User: The starting design is an antibody Fv against an acyl carrier protein from Bacillota. How does it sit on the target?

Target: MLAKLKEIIASIMKIDVSGITEASRLKEDLKADSLDKINMLMALEEAYDIEMDEDEALAFKTVGDVVEYLAKEL

Starting design: VH: EVKLVESGGGLVQPGGSLKLSCATSGFTFSEYGMYWVRQNSEKRLEWVAFIYYNGKLKFYADIVKGRFTISRDNAKNTLYLQMSRLKSEDTAMYYCTRAVNKRELLENPDGNPDDWGQGTLVTVSA VL: DIQMTQTTSSLSASLGDRVTISCRASQDISNFLNWYQQKPDGTVKLLIFYASKLVSGVPSRFSGSGSGTDYSLTISNLEQEDIATYFCQQDFSFPLTFGGGTKLEIL

This is the structural model for those sequences.
């Protein structure tokens, strides 16, 4: 699950994802601006064929938050 | 050349409704998210709403949530803002803007920056 | 919500001057800061993104600097066409927020 999430992050952000952990913060550590975060979350929606609530999409702070959300949806 | 033309503004009473349009050309509209931004008489700028390129994700400023609906018609290259239960505080010049990925500007420096339309004026007055 | 503050609402300067416009964020925005120029006719253009990156076609006399909560826009060798209001805007998190603007006038 984390490995697939890192692939999506790499494709959207075009950064080295080797150091990313569940503790990594989307904004502060990955340097994702508002549009980057939206693009990553929509790529997750497509990859896992899920529908995200907009408030939940905005509330994610870390990579671990995303992993936890995906674990609930599966 | 990127072109954004807002329309549909006008004078309306409190509690009224208006639907704004933003006609676009010069780029592939269906590939970009869009914003509405407004500027009041004191010249303060306020983000109003966002819509994702496929229309599946929408965000609103708290002050307009539940009253405004952003939408798009990708076949017509047009962005919309349906405004309901209008208040005097909603009086502003309304601009549509293209949400351009700033990483794209770094990779392609000749790419289009985010452009704004000329605006359409909404006046809410008794 | 992240508040953006431009404490100087109006500046007057002469042609050829160097001016600096300040912008402060209520929290660290990690250089996700844009500078917009609004001309007197209402036309709005992006000048600078990521705090310091100049948009293609913007004159090199414009520059941006800062980090964390404190950011600046500098205009060197001021020209007549630089008469405008300048807004900072954070792109760190929704809601996207703008500073109150700094109106630049030529004496």
């Amino acid at each position: 699950m984390l490995a697939k999430l890192k692939e999506i992050i790499a494709s959207i952000m075009k950064i080295d994802v080797s150091g990313i952990t569940e503790a990594s913060r989307l904004k502060e550590d990955l340097k994702a601006d508002s549009l980057d975060k939206i693009n990553m979350l929509m790529a997750l929606e497509e990859a896992y064929d899920i529908e995200m609530d907009e408030d939940e999409a905005l509330a994610f702070k870390t990579v671990g938050d995303v992993v936890e959300y995906l674990a609930k949806e599966l | 050349e990127v072109k954004l033309v807002e329309s549909g503004g006008g004078l309306v009473q409190p509690g009224g409704s208006l639907k704004l349009s933003c006609a676009t050309s010069g780029f592939t509209f269906s590939e970009y998210g869009m914003y509405w931004v407004r500027q009041n008489s004191e010249k303060r700028l306020e983000w109003v709403a966002f819509i994702y390129y496929n229309g599946k994700l929408k965000f609103y400023a708290d002050i307009v949530k539940g009253r405004f609906t952003i939408s798009r018609d990708n076949a017509k290259n047009t962005l919309y803002l349906q405004m309901s239960r209008l208040k005097s505080e909603d009086t502003a010049m309304y601009y549509c803007t293209r949400a351009v990925n700033k990483r794209e500007l770094l990779e392609n420096p000749d790419g289009n920056p985010d452009d704004w339309g000329q605006g359409t004026l909404v006046t809410v007055s008794a | 919500d992240i508040q953006m503050t431009q404490t100087t609402s109006s500046l007057s300067a002469s042609l050829g001057d160097r001016v600096t416009i300040s912008c402060r964020a209520s929290q660290d925005i990690s250089n996700f800061l844009n500078w917009y120029q609004q001309k007197p006719d209402g036309t709005v253009k992006l000048l600078i993104f990521y705090a310091s990156k100049l948009v293609s076609g913007v004159p090199s006399r414009f520059s941006g600097s800062g980090s964390g909560t404190d950011y600046s826009l500098t205009i060197s060798n001021l020209e007549q066409e630089d008469i405008a209001t300048y807004f900072c805007q954070q792109d760190f998190s929704f809601p996207l927020t703008f500073g109150g603007g700094t109106k630049l006038e030529i004496l």

Expert: Heavy F50, Y52, L57 and F59, all in CDR-H2, gather around target I38, on a helical patch that includes target L35 and M42. In CDR-H3, heavy R103 and E107 form salt bridges with target D36 and K14. Light CDR-L1 covers the target loop from K31 to D33, while light CDR-L3 hydrogen-bonds to target S34.

Numbering runs sequentially along each chain. All structures and binding effects here are computed, not measured.

User: Heavy K58 in CDR-H2 only grazes target E54. Would K58R leave the antibody binding any differently?

Expert: No, predicted binding is essentially the same. The arginine finds no lasting contact, so this position seems to contribute little. The starting design remains the parent, the best design so far.

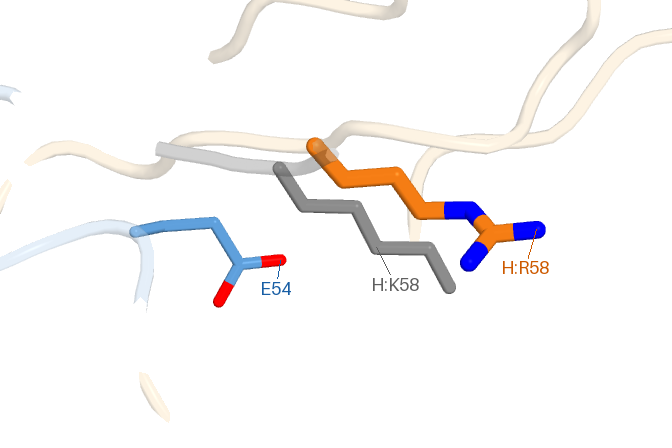
Heavy K58R is shown near target E54, with the old side chain gray, the new one orange and the target blue. Here and below, any dashes link polar atoms that lie close in one sampled model; the text counts only contacts that most of the models share.

User: Light F32 lies against target K31, A32 and D33, while light F92 touches target K27 and makes a backbone hydrogen bond to S34. Good or bad for binding: F32L with F92W?

Expert: Good, by prediction, and this mutant becomes the parent. The leucine keeps only target D33, while the tryptophan covers target K27 and E28 and makes a backbone hydrogen bond to K27. The larger ring may help, but neither edit can be credited alone.

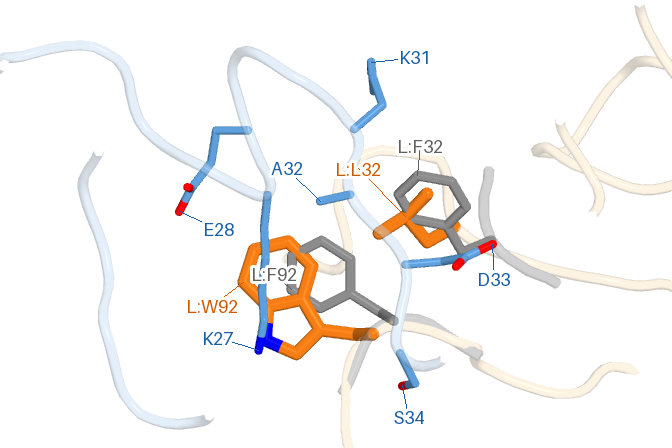
Light F32L and F92W are shown with target K27, E28, K31, A32, D33 and S34.

User: Light W92 now rests on target K27 and E28. How does W92Y affect the thermodynamic favourability of binding?

Expert: It is computed to be about unaffected, so the parent stays. Tyrosine keeps the contacts with target K27 and hydrogen-bonds to E28, apparently an even trade.

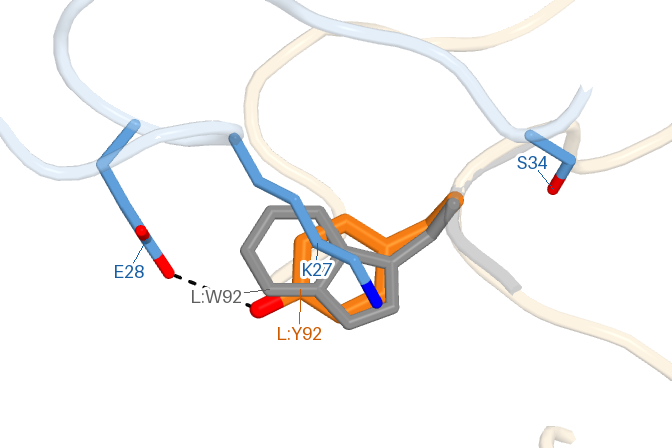
Light W92Y is shown with target K27, E28 and S34.

User: Heavy Y52 sits against target I38 and M42 and hydrogen-bonds to N39. Would the Y52K mutant be a stronger or weaker candidate?

Expert: Much weaker, the prediction suggests, and the tyrosine stays. No reliable bound arrangement emerges. A flexible, charged lysine is probably a poor substitute for a ring covering nonpolar side chains.

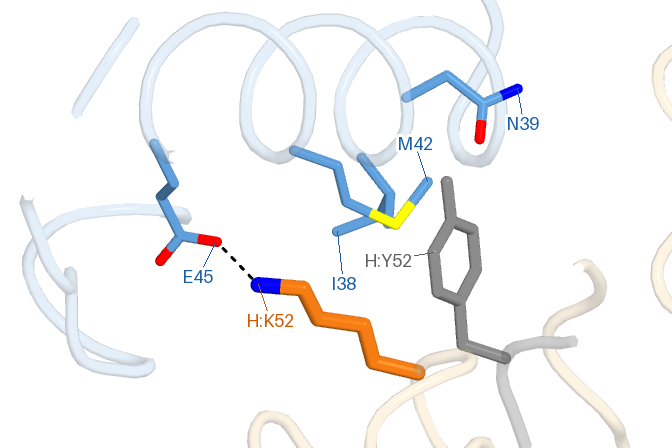
Heavy Y52K is shown with target I38, N39, M42 and E45.

User: Light S93 in CDR-L3 makes a backbone hydrogen bond to target S34. Would S93I be a step backward?

Expert: No, it is a large predicted step forward, giving a new parent. The isoleucine only brushes target K37 and L58, which hardly explains the gain. The loops may settle differently: light D28 and S30 now engage target K27, although light D91 and W92 each lose a backbone hydrogen bond.

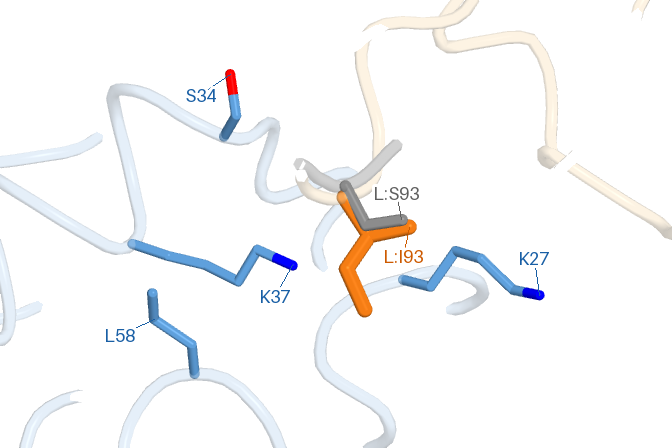
Light S93I is shown with target K27, S34, K37 and L58.

User: Light D91 hydrogen-bonds to target S34 through both backbone and side chain, but lies near the like-charged target D33. After D91E, how well does the antibody bind?

Expert: Less well, according to the prediction, so the edit is dropped. Glutamate keeps the backbone bond and the repulsion but loses the side-chain bond, perhaps because it is too long.

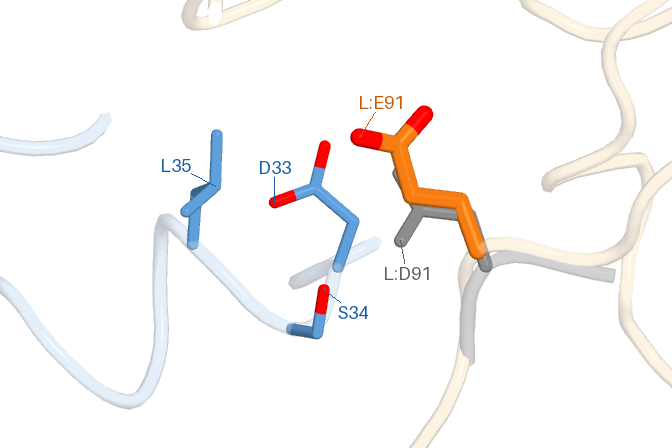
Light D91E is shown with target D33, S34 and L35.

User: Light D91 bonds to target S34, which light L96 just reaches. Would D91K with L96N change binding?

Expert: Yes, it is predicted to weaken, and the parent stays. The repulsion disappears and the asparagine hydrogen-bonds to target S34, but the lysine holds that serine only through backbone bonds. Losing aspartate's side-chain bond may again matter, though the two edits cannot be separated.

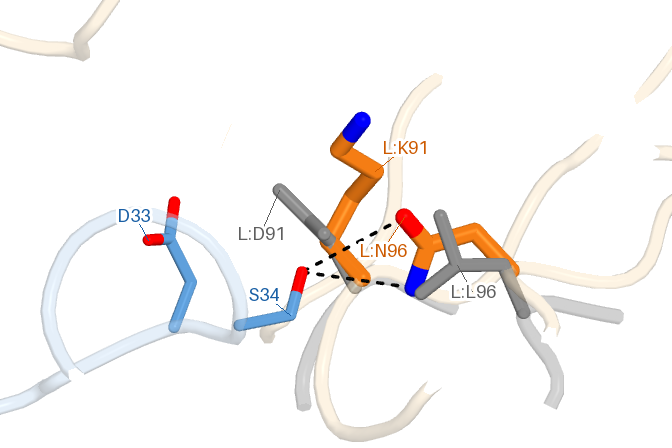
Light D91K and L96N are shown with target D33 and S34.

User: Heavy F50 presses against target L35 and I38. Is F50S good or bad for binding?

Expert: Very bad in the model, so the phenylalanine is kept. Serine makes no lasting contact, and heavy L57 also loses target I38. A small polar side chain probably leaves this hydrophobic patch poorly covered.

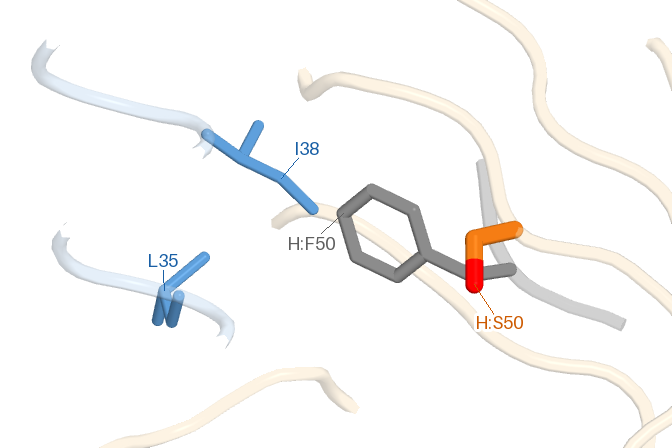
Heavy F50S is shown with target L35 and I38.

User: Heavy A99 in CDR-H3 skims target L35. What does A99I do to the favourability of binding?

Expert: The prediction leaves it about level, and the parent is unchanged. Isoleucine still only skims target L35, while heavy F50 loses its contact there, so the added bulk seems to buy nothing.

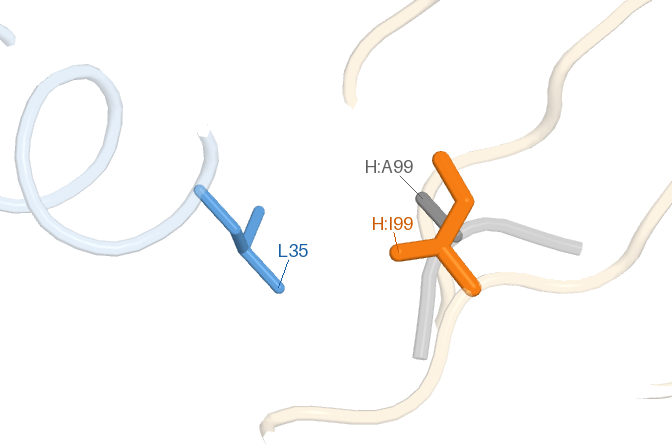
Heavy A99I is shown with target L35.

User: Heavy K102, in the same loop, has marginal contact with target D33. Would K102P make a stronger or weaker candidate?

Expert: A far weaker one, as computed, so the lysine stays. Proline makes no stable contact, but so small a loss hardly explains the result. Its rigid ring may distort CDR-H3, or the positive charge may matter near acidic target residues.

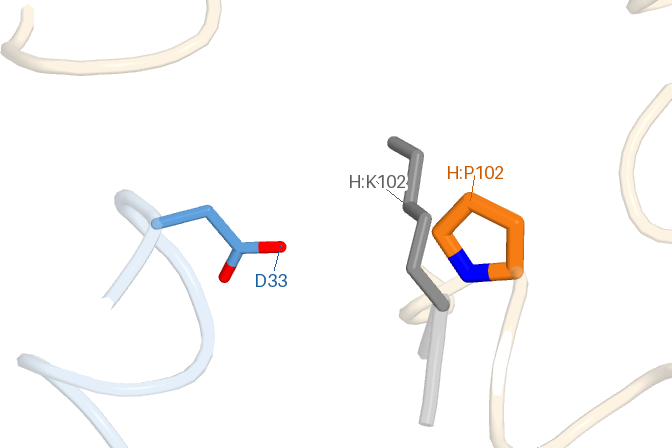
Heavy K102P is shown with target D33.

User: In this parent, heavy E107 only grazes target K14, and light N31 grazes target K31. Would heavy E107R with light N31G be a step backward?

Expert: No, predicted binding more or less stands still, and neither edit is kept. The arginine lies against target K14, while the glycine has no steady partner. Tolerating a charge reversal suggests that the starting salt bridge to target K14 matters little.

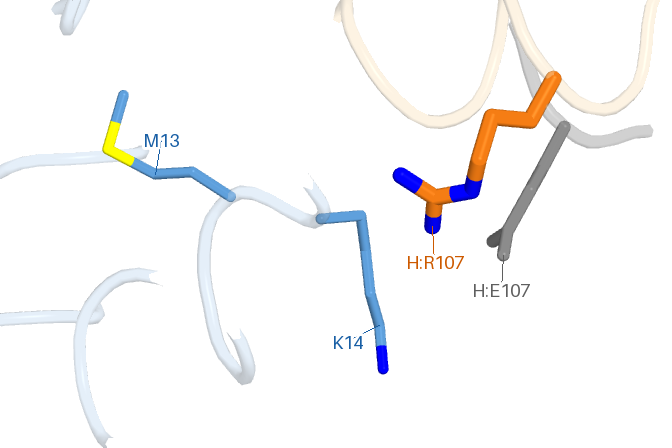
Heavy E107R is shown with target M13 and K14.

User: Light L96 in CDR-L3 has only a glancing contact with target S34. How well does the antibody bind after L96F?

Expert: It is expected to bind far less well, so the leucine stays. The mutant has no dependable modelled complex to explain this. The larger ring might crowd the region where the heavy and light chains meet.

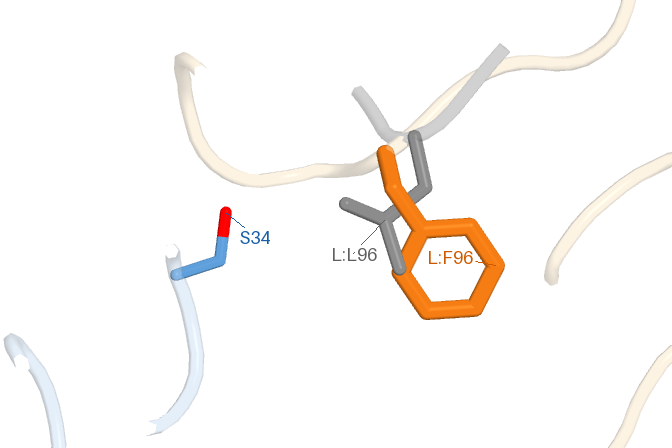
Light L96F is shown with target S34.

User: Heavy F50 covers target L35 and I38, and light F94 covers target S34 and I38. Would heavy F50N with light F94P bind any differently?

Expert: Yes, far more weakly by prediction, and the parent stands. The mutant cannot be placed reliably on the target. Removing two rings around target I38 probably strips the hydrophobic centre, though each edit's share is unknown.

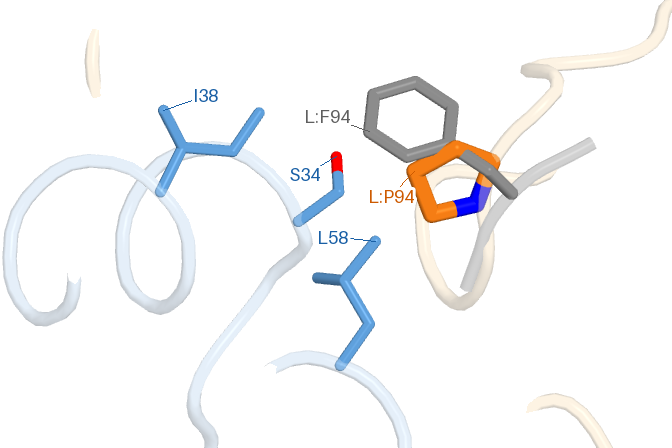
Light F94P is shown with target S34, I38 and L58.

User: Heavy L57 contacts target I38, L41, M42 and E54. Good or bad for binding: L57Y?

Expert: Good, the prediction says, and this mutant becomes the parent. Tyrosine keeps those contacts and hydrogen-bonds to target E45, which also gains a salt bridge from heavy K56. A ring with a polar tip seems to suit a hydrophobic patch with an acidic rim.

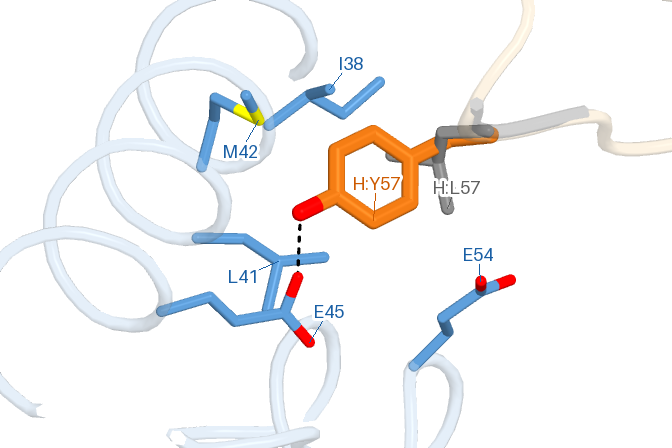
Heavy L57Y is shown with target I38, L41, M42, E45 and E54.

User: Heavy Y57 now spans that patch, and light L32 touches target K31 and D33. How is the favourability of binding affected by heavy Y57L with light L32N?

Expert: It falls sharply in the model, so both edits are dropped. The hydrogen bond and salt bridge to target E45 vanish, and the asparagine scarcely reaches target D33. Undoing the tyrosine probably explains part of the fall, and poorer packing on the target loop may add to it.

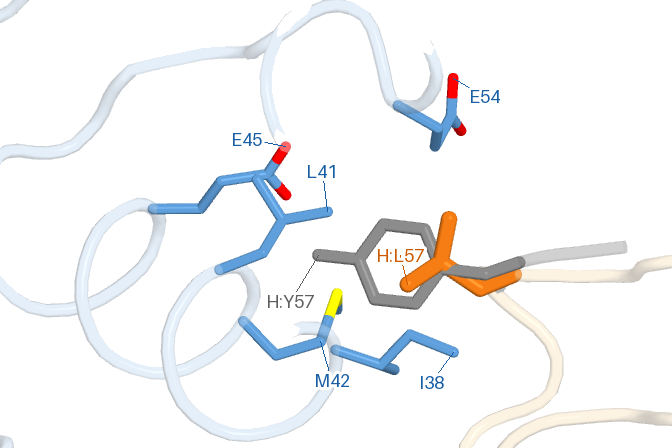
Heavy Y57L is shown with target I38, L41, M42, E45 and E54.

User: Light W92 now lies against target L26, K27, A32 and K37, with a backbone hydrogen bond to K37. Would W92D be a stronger or weaker candidate?

Expert: Neither, since it is predicted to be about equivalent, and the parent stays. Aspartate keeps the backbone bond and forms salt bridges with target K27 and K37, which plausibly offset the lost packing.

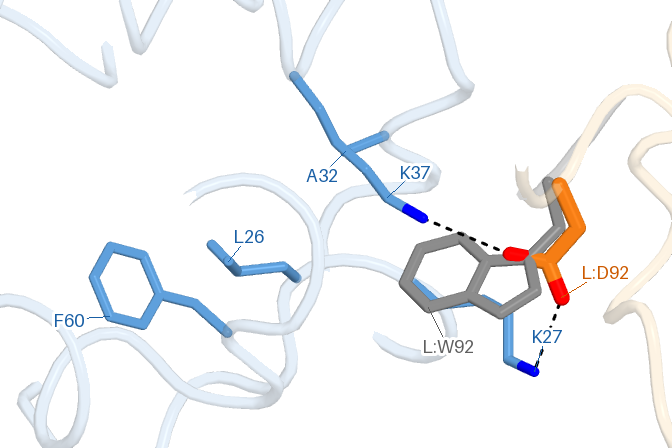
Light W92D is shown with target L26, K27, A32, K37 and F60.

User: Which design comes out best overall?

Expert: The one carrying light F32L, F92W and S93I with heavy L57Y. It is predicted to bind far better than the start, with a confidently modelled interface.

Final design: VH: EVKLVESGGGLVQPGGSLKLSCATSGFTFSEYGMYWVRQNSEKRLEWVAFIYYNGKYKFYADIVKGRFTISRDNAKNTLYLQMSRLKSEDTAMYYCTRAVNKRELLENPDGNPDDWGQGTLVTVSA VL: DIQMTQTTSSLSASLGDRVTISCRASQDISNLLNWYQQKPDGTVKLLIFYASKLVSGVPSRFSGSGSGTDYSLTISNLEQEDIATYFCQQDWIFPLTFGGGTKLEIL

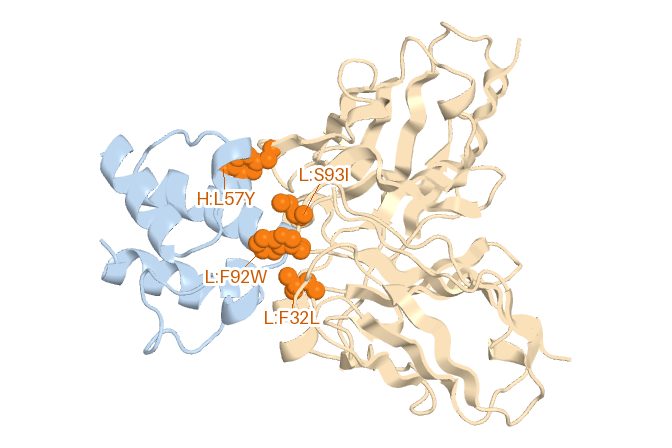
The final complex is shown with the target pale blue, the binder pale orange and the side chains that differ from the start as orange spheres.

User: What does this target want from a binder?

Expert: The predictions favour aromatic cover around target I38 and M42, supplied by heavy F50, Y52, Y57 and F59 and light F94, although the last two are never edited alone. Polar partners surround that centre: heavy Y57 and K56 meet target E45, heavy R103 meets target D36, and the short light D91 holds target S34.

They also favour isoleucine over serine at light 93, and leucine over phenylalanine at light 96. Light 92 is permissive, accepting tryptophan, tyrosine or an aspartate that pairs with the target's lysines.

They argue against small polar or charged replacements for the central rings, a longer side chain at light 91, proline at heavy 102 and, less certainly, asparagine at light 32.